# Designing an antibody Fv against a TIGR02450 family Trp-rich protein

The target is a TIGR02450 family Trp-rich protein from Gammaproteobacteria, or possibly one domain of it: MHQINPNKLLLSKWTSTSPQYKEKHFIVTKLIRDEEETVIECVLEAVINKNQHTTPWQVLKSSDNWQQGWK

The starting binder is an antibody Fv with chains VH and VL: VH: QVQLQQSGADLVRPGASVKLSCTASGFTITNYDMHWVKQRPEQGLEWIGRIAPGSGLTKYAPKFQDKATLTADTSSNTAYLQLSSLTSEDTAVYYCGRGYIINSWGQGTTLTVSS VL: DIVMTQSQKLMSTSVGDRVSITCKASQIISVNLAWYQQKPGQSPKPLIYLADIRYTGVPDRFTGSGSGTDFTLTINNVQSDDLADYFCLQFYSSSLTFGAGTKLELK

Modelled complex:
């Protein structure tokens, strides 16, 4: 499990270890917060095609599926 | 407010095709994966596939590869499920869903295929 | 395909009880497991993702646990409003699969 401060996720770089749609490398382009300003979701944008996938930020904690940086 | 509004119940004959719709409000579908799920009482929930509406790229469960076609119209914020060569096995409730992990569901569309 | 097995199709309980609903994956899926609740005539409602994280608004009497292949949804202090079908979903692979469901009913 990765240690993540969700408030520092914006513009972070990620690699999927099981790429889908030929999408391997991602940038977090947006943070989505609840009314108490807690980060609940982030937008992962695939580098190759700019497809955007909004997901609960905690999905990135899984080191089986995600690596920090572009690897 | 996030909502997925699905098209109304449909009654169709075997051998025909049908196109079910799922219109999003409160968000833009190009920002999310969109899913379709089939439900029959004895079969439970079956994932049909997903679409990335920005690119139109799809992934299908193997069982539905030759049955279903997923499309999206970003200008109307609507995802579609087309089912071909309908049989009685296609009688079910069909749900659309949103997100990397499905976190929001439409109300469902009942499809009846009657001989 | 990854097969998700919920071995109990039907479970009987009483208000106030503690129940555990299990889900077993045919291969290791890490923590890539979600739980859904569905009441008759309604869409599934998300409860838990990543095996143990509750969605906002889900009461804390619902807890998820497990990793690898064996997962459990535990409902403490069952309420009559909790009587529903419960499904697990794996999202480890690109091809998602659901368990067949467990119906929770009142004795």
């Amino acid at each position: 499990m990765h240690q993540i401060n969700p408030n520092k996720l914006l513009l972070s770089k990620w690699t999927s270890t099981s790429p889908q749609y030929k999408e391997k490398h991602f940038i977090v382009t947006k943070l989505i917060r609840d009314e108490e300003e807690t980060v609940i979701e982030c937008v992962l944008e695939a580098v190759i095609n700019k497809n955007q996938h909004t997901t609960p930020w905690q999905v990135l904690k899984s080191s089986d599926n995600w690596q920090q940086g572009w690897k | 407010q996030v909502q997925l509004q699905q098209s109304g119940a449909d009654l169709v004959r075997p051998g025909a095709s049908v196109k079910l719709s799922c219109t999003a409000s409160g968000f833009t579908i190009t920002n999310y994966d969109m899913h379709w799920v089939k439900q029959r009482p004895e079969q439970g929930l079956e994932w049909i596939g997903r679409i990335a509406p920005g690119s139109g790229l799809t992934k299908y469960a193997p069982k539905f590869q030759d049955k279903a076609t997923l499309t999206a119209d970003t200008s109307s914020n609507t995802a579609y499920l087309q089912l071909s060569s309908l049989t009685s096995e296609d009688t079910a409730v069909y749900y659309c869903g949103r997100g990397y992990i499905i976190n929001s569901w439409g109300q469902g569309t009942t499809l009846t295929v009657s001989s | 395909d990854i097969v998700m097995t919920q071995s109990q199709k039907l479970m009987s309980t009483s208000v106030g009880d503690r129940v555990s609903i299990t889900c077993k994956a045919s291969q290791i899926i890490s923590v890539n497991l979600a739980w859904y609740q569905q009441k008759p005539g309604q869409s599934p409602k998300p409860l838990i993702y990543l095996a143990d994280i509750r969605y906002t608004g889900v009461p804390d009497r619902f807890t998820g646990s497990g990793s690898g292949t064996d997962f459990t949804l535990t409902i403490n202090n069952v309420q009559s409003d909790d009587l529903a079908d419960y499904f697990c979903l794996q999202f480890y692979s690109s091809s998602l699969t659901f368990g067949a469901g467990t119906k929770l009913e009142l004795k």

Residues are numbered sequentially along each chain, not by an antibody numbering scheme. Binder residues carry the label VH or VL.

The site centres on a target strand running from K50 to P56, followed by Q58 and V59 in a helix. Around it lie neighbouring strands and loop residues such as Q20, Y21, D64 and N65. At the start, VH sits along the central strand and against target Y21, while VL meets the helix and nearby loops.

All structures and binding effects described here come from computer prediction, and none is a laboratory measurement. Each design makes a mutation in the running best, initially the starting Fv, and is compared with it.

## The target's helix and central strand

What happens when VL L50, in CDR-L2, becomes serine?

Prediction: VL L50S is damaging. The leucine rests against Q58 and V59 on the target's helix, whereas the serine design yields no reliable binding pose, so its contacts cannot be read. A small polar side chain probably cannot replace the hydrophobic cover that leucine gives this spot. The starting Fv remains the running best.

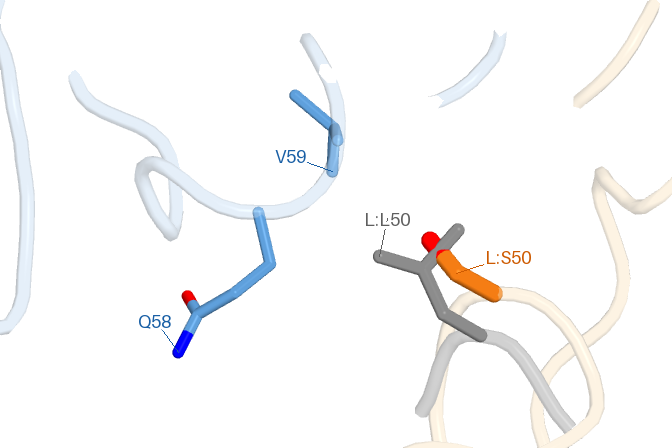
VL L50S beside target Q58 and V59, with the old side chain in gray, the new one in orange and target residues in blue. The close-ups each come from a single predicted structure, whose polar contacts are dashed; the discussion ignores those that don't recur across predictions.

How does VH G54R, in CDR-H2, affect the interface?

Prediction: It is strongly advantageous and becomes the running best. Glycine only grazes target N51. Arginine forms a salt bridge with target E45, hydrogen-bonds to the backbone of K50 and lies against K50 and N51. Elsewhere, VH D33 packs against target H53, VH A52 meets target N51, and VH Y100 gains a backbone hydrogen bond with target T54. The long, positive side chain seems to reach an unused acidic partner and help settle VH along the strand.

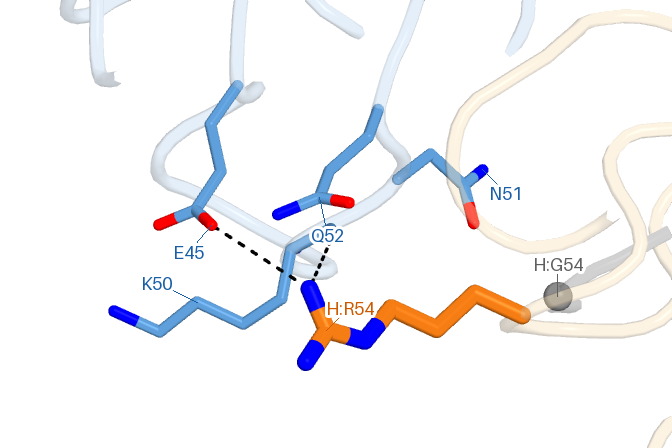
VH G54R with target E45, K50, N51 and Q52.

What does an aromatic ring do at VL position 50, as in L50F?

Prediction: The mutation is damaging, and leucine stays. Phenylalanine keeps the contacts with target Q58 and V59 and adds P56, which VH Y100 now touches too. However, the salt bridge from VH R54 to target E45 disappears, as does the backbone bond from VH Y100 to target T54. The ring may shift the Fv at the expense of these bonds. Taken with the serine result, this suggests that the position needs a medium-sized hydrophobic side chain.

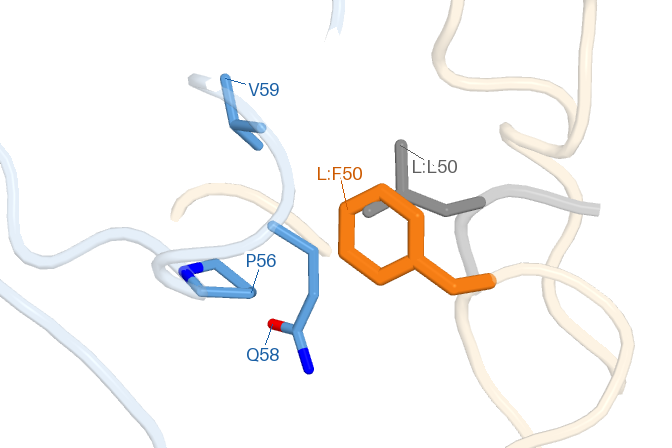
VL L50F with target P56, Q58 and V59.

What follows from replacing VH A52, in CDR-H2, with tyrosine?

Prediction: VH A52Y is severely damaging and is dropped. Alanine sits against target N51, but with tyrosine the complex cannot be modelled with confidence. The likely explanation is that this part of the loop lies too close to the target to house a large ring.

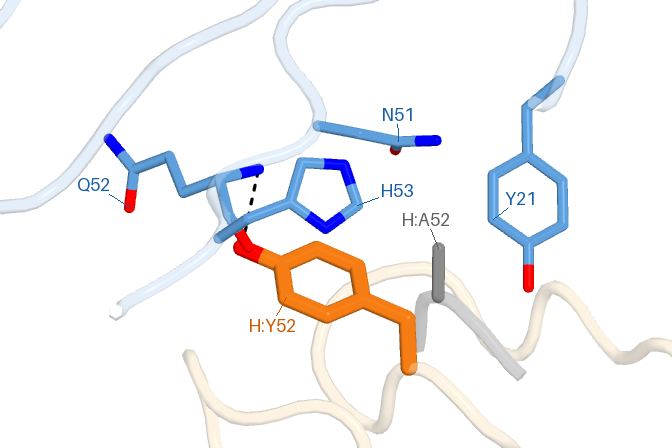
VH A52Y with target Y21, N51, Q52 and H53.

How does the design fare with VH Y32K, in CDR-H1?

Prediction: This mutation is highly damaging, so tyrosine is retained. Lysine still touches target T54, as tyrosine does, and VH N31 picks up a contact with target Q52. The losses are in CDR-H2, where VH A52 leaves target N51 and VH R54 loses both its E45 salt bridge and its packing against K50. The aromatic ring may hold the VH loops in register in a way that a flexible, charged chain cannot.

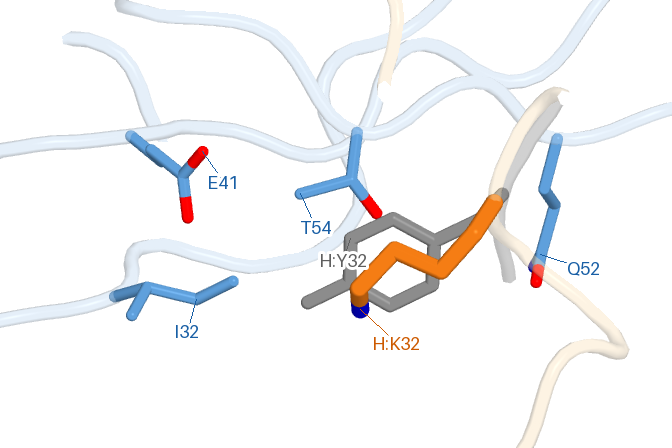
VH Y32K with target I32, E41, Q52 and T54.

## Around target Y21 and the start of the strand

What is the effect of VL S94L, in CDR-L3?

Prediction: It is tolerated, with no real change, and is not carried forward. Serine contacts target Q20, and leucine reaches both Q20 and Y21. Extra hydrophobic contact with this loop apparently adds little.

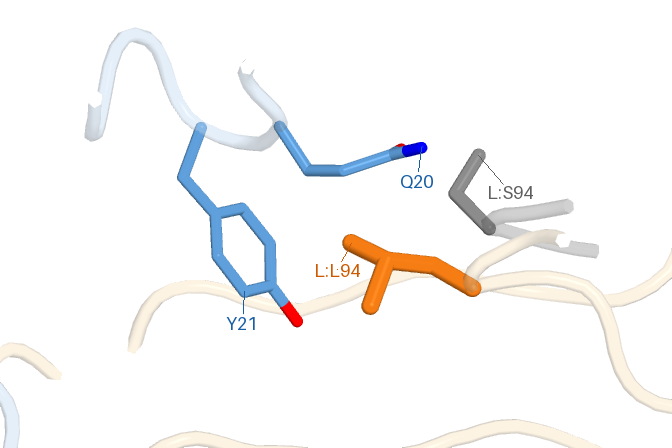
VL S94L with target Q20 and Y21.

What happens when VH N31, in CDR-H1, is shortened to serine?

Prediction: VH N31S is advantageous and joins VH G54R in the running best. Both residues hydrogen-bond through their backbone to target T54, but serine also bonds to target Q52. Its short hydroxyl side chain seems well placed to add a polar link without disturbing the backbone pairing.

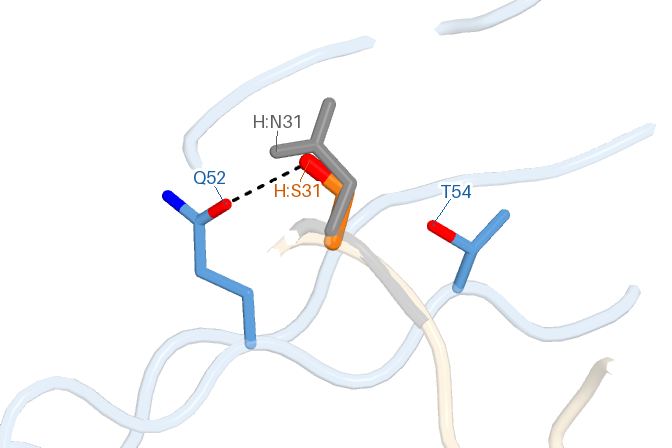
VH N31S with target Q52 and T54.

What comes of exchanging leucine for aspartate in CDR-H2, with VH L57D?

Prediction: The exchange is advantageous, and the running best takes it on. Leucine lies against target Y21. Aspartate keeps that contact and adds hydrogen bonds to target N49 and N51, whose amide groups are natural donors for a carboxylate. These bonds appear to outweigh the nearby negative charge of target E23 and the loss of a contact between VH K59 and target Y21.

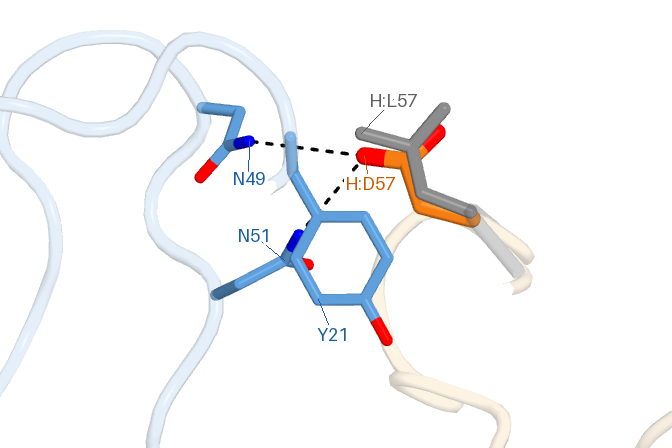
VH L57D with target Y21, N49 and N51.

## Along the helix and the flanking loops

Does it matter if VL I53, in CDR-L2, becomes leucine?

Prediction: VL I53L is neutral, and isoleucine stays. Either side chain rests on target Q58. They match in size and hydrophobicity, and this contact seems indifferent to where the chain branches.

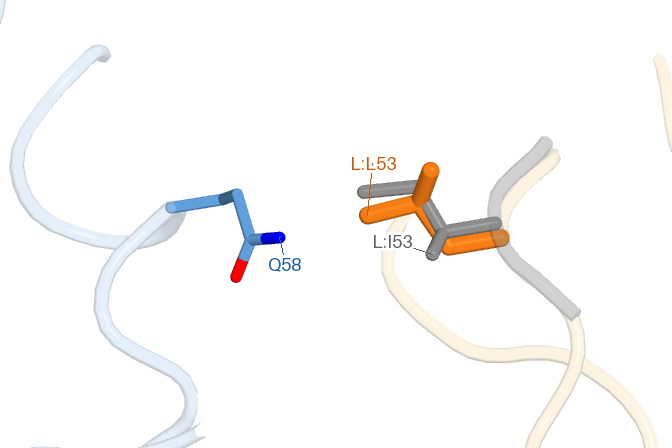
VL I53L with target Q58.

How does the interface respond to VH Y100S, in CDR-H3?

Prediction: The mutation is damaging and is set aside. Tyrosine pairs its backbone with target T54 and packs against T55 and V59. Serine keeps the pairing and the T55 contact, and even adds a hydrogen bond to the T54 backbone, but it no longer reaches V59. VH D57 also loses its bond to target N49. The added polar link evidently does not make up for a ring that spans strand and helix.

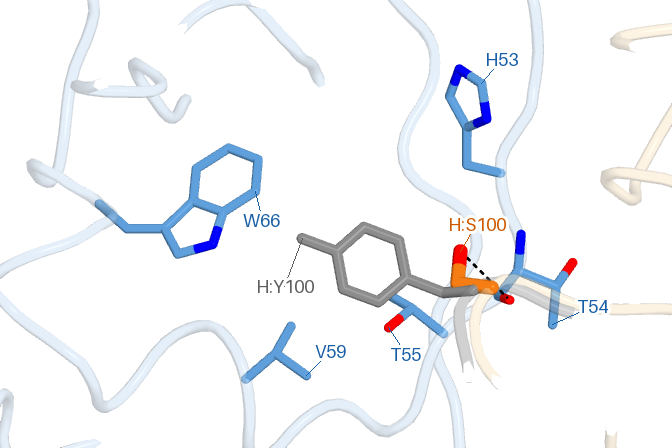
VH Y100S with target H53, T54, T55, V59 and W66.

What does VL V31N, in CDR-L1, change?

Prediction: It is tolerated but brings no gain, so it is not kept. Valine has no consistent contact with the target, and asparagine only brushes target M1. The position probably lies too far out for this swap to matter.

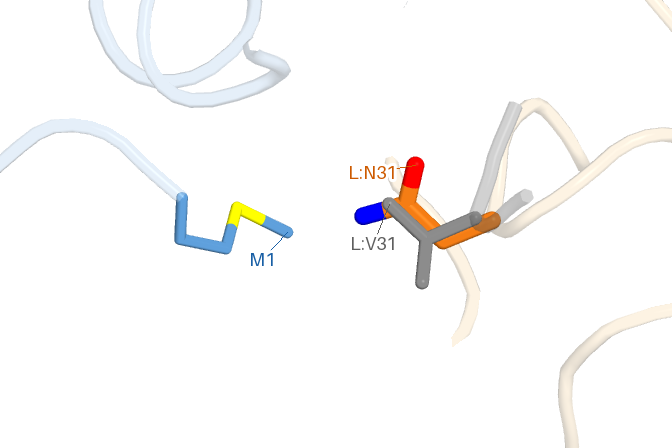
VL V31N with target M1.

What about a negative charge in CDR-L3, through VL S94D?

Prediction: The effect is neutral, and serine remains. In the current running best, serine both touches and hydrogen-bonds to target Q20. Aspartate keeps only the packing, while VH R50 gains a hydrogen bond to target Y21. Since leucine also makes no difference here, the position seems to accept quite different chemistries.

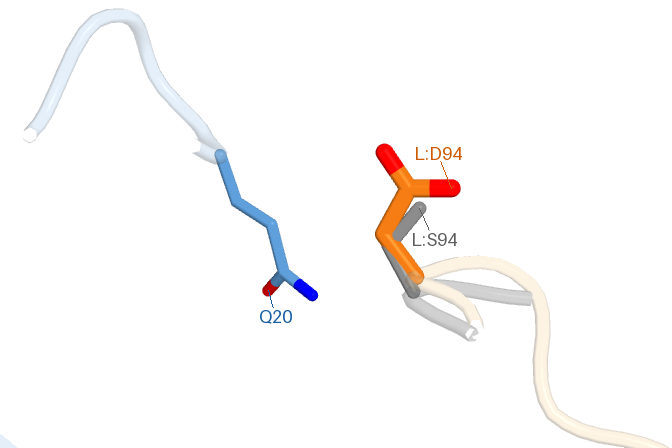
VL S94D with target Q20.

How does asparagine perform at VH position 100?

Prediction: VH Y100N is damaging, leaving the running best unchanged. Asparagine still touches target T55, but the V59 contact and the backbone bond with T54 are both gone. Serine keeps that bond and also does worse than tyrosine, so the shared weakness is probably the missing ring and its reach to V59.

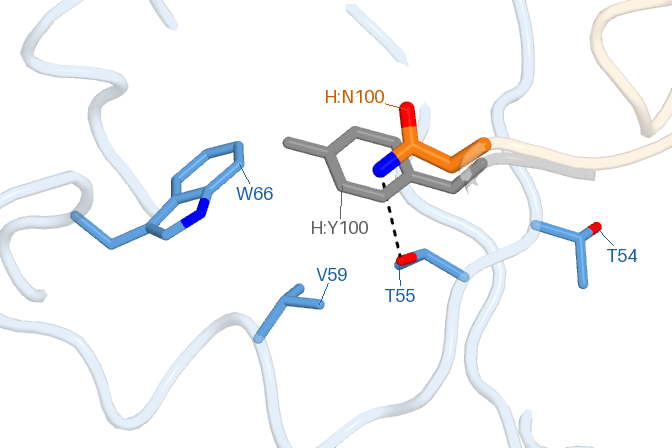
VH Y100N with target T54, T55, V59 and W66.

What results from adding a methyl group in CDR-L1, with VL S30T?

Prediction: The mutation is tolerated, changes little and is not adopted. Serine lies only loosely against target S62 and D64 in the running best, while threonine packs against D64. A slightly closer fit to this polar loop seems to count for little.

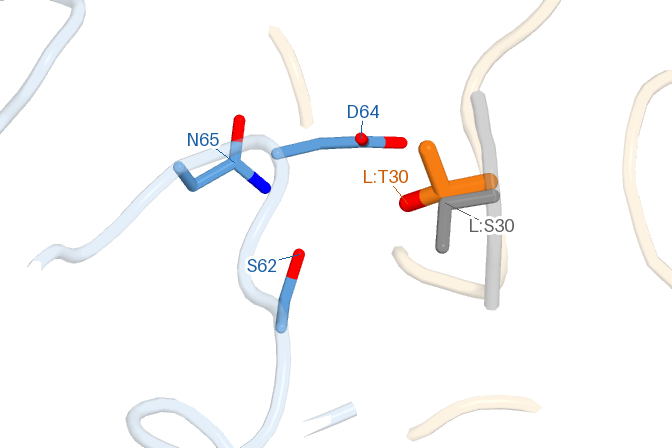
VL S30T with target S62, D64 and N65.

## The target's asparagines and P56

What happens when VH S55, in CDR-H2, becomes leucine?

Prediction: VH S55L is damaging, so serine is kept. Serine hydrogen-bonds to target N51 through both its side chain and its backbone. Leucine gives up these bonds and rests on target N49 instead. VH S31 also slips from bonding with target Q52 to merely touching it, although VH D33 and VH R50 gain bonds to target Y21. This amide-rich patch appears to need hydrogen-bonding partners more than hydrophobic bulk.

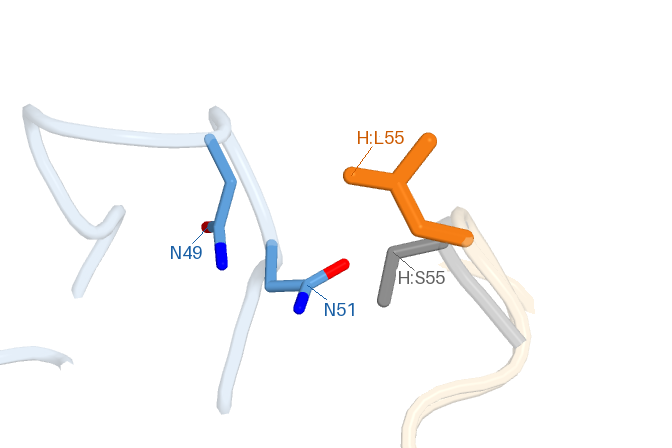
VH S55L with target N49 and N51.

What does a longer amide do in CDR-L1, as in VL N32Q?

Prediction: It is neutral and is not carried forward. Asparagine makes only glancing contact with target N65 in the running best, whereas glutamine forms a hydrogen bond to it. A bond at the rim may do little more than replace one with water.

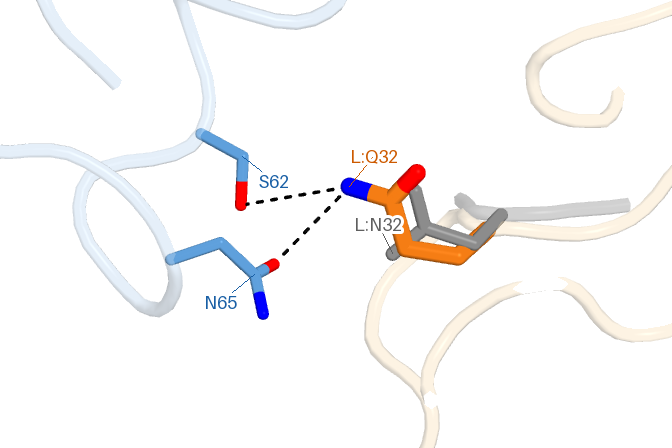
VL N32Q with target S62 and N65.

What is the effect of removing a hydroxyl in CDR-L3, with VL Y92F?

Prediction: The change is tolerated without benefit, and tyrosine stays. Tyrosine skims target N65, and phenylalanine sits more firmly against it. Neither the hydroxyl nor closer contact with this loop seems important.

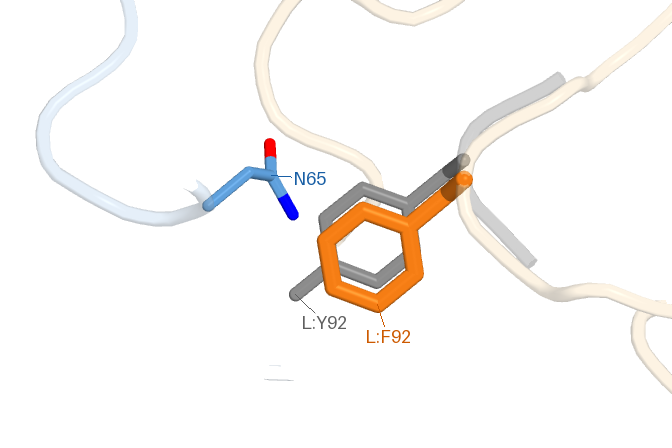
VL Y92F with target N65.

How does VH I101M, in CDR-H3, compare with the running best?

Prediction: It is damaging and is not kept. Isoleucine and methionine both pack against target P56, and VH R50 even gains a hydrogen bond to target Y21, so the contacts do not explain the result. One possibility is that the stiffer, branched isoleucine supports the loop better.

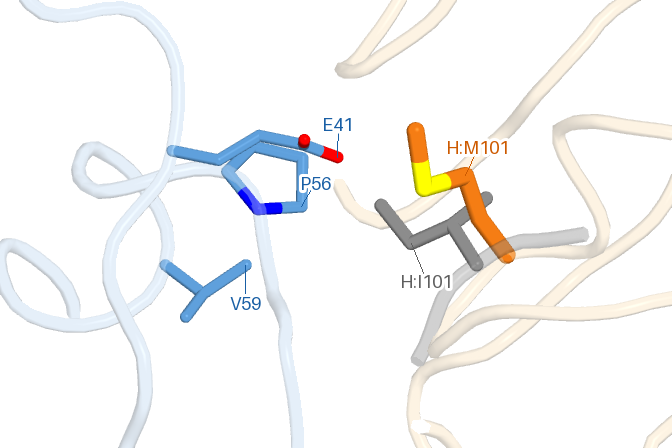
VH I101M with target E41, P56 and V59.

## What this target wants from a binder

The overall best design carries VH N31S, G54R and L57D with VL unchanged. It is predicted to be far better than the starting Fv, and its interface is modelled with confidence.

Its sequence is: VH: QVQLQQSGADLVRPGASVKLSCTASGFTITSYDMHWVKQRPEQGLEWIGRIAPRSGDTKYAPKFQDKATLTADTSSNTAYLQLSSLTSEDTAVYYCGRGYIINSWGQGTTLTVSS VL: DIVMTQSQKLMSTSVGDRVSITCKASQIISVNLAWYQQKPGQSPKPLIYLADIRYTGVPDRFTGSGSGTDFTLTINNVQSDDLADYFCLQFYSSSLTFGAGTKLELK

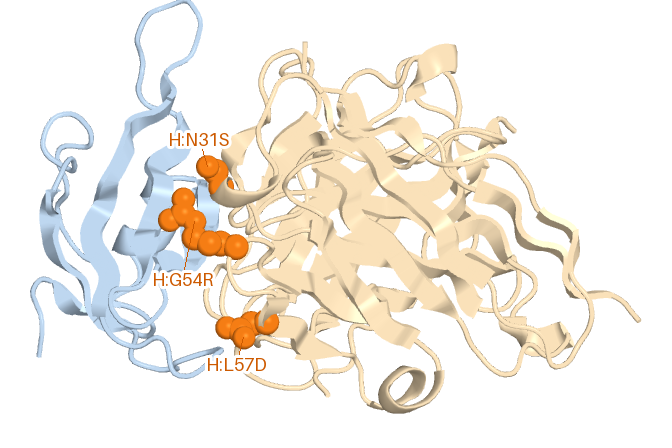
The whole final complex, with the target in pale blue, the binder in pale orange and the side chains that differ from the start as orange spheres.

The predictions favor a polar grip on the start of the target's central strand. Arginine at VH 54 reaches target E45 and the K50 backbone. Serine at VH 55 and aspartate at VH 57 bond to target N51, with the aspartate also reaching N49. Serine at VH 31 bonds to target Q52 while its backbone pairs with T54. VH D33 and VH N103 also hydrogen-bond to target H53 and E41 respectively, although neither is tested by mutation.

From target T54 to the helix, the predictions favor well-fitted aromatic and aliphatic side chains. These are tyrosine at VH 32 against T54, tyrosine at VH 100 across T55 and V59, isoleucine at VH 101 against P56, and leucine at VL 50 against Q58 and V59.

They argue against a large ring at VH 52, lysine at VH 32, leucine at VH 55, small polar residues at VH 100, methionine at VH 101, and either serine or phenylalanine at VL 50. The mutations tried at VL 30, 31, 32, 53, 92 and 94 are all predicted to be tolerated, but none helps. An added contact appears most useful when it lies along the central strand and leaves the existing bonds and packing there intact.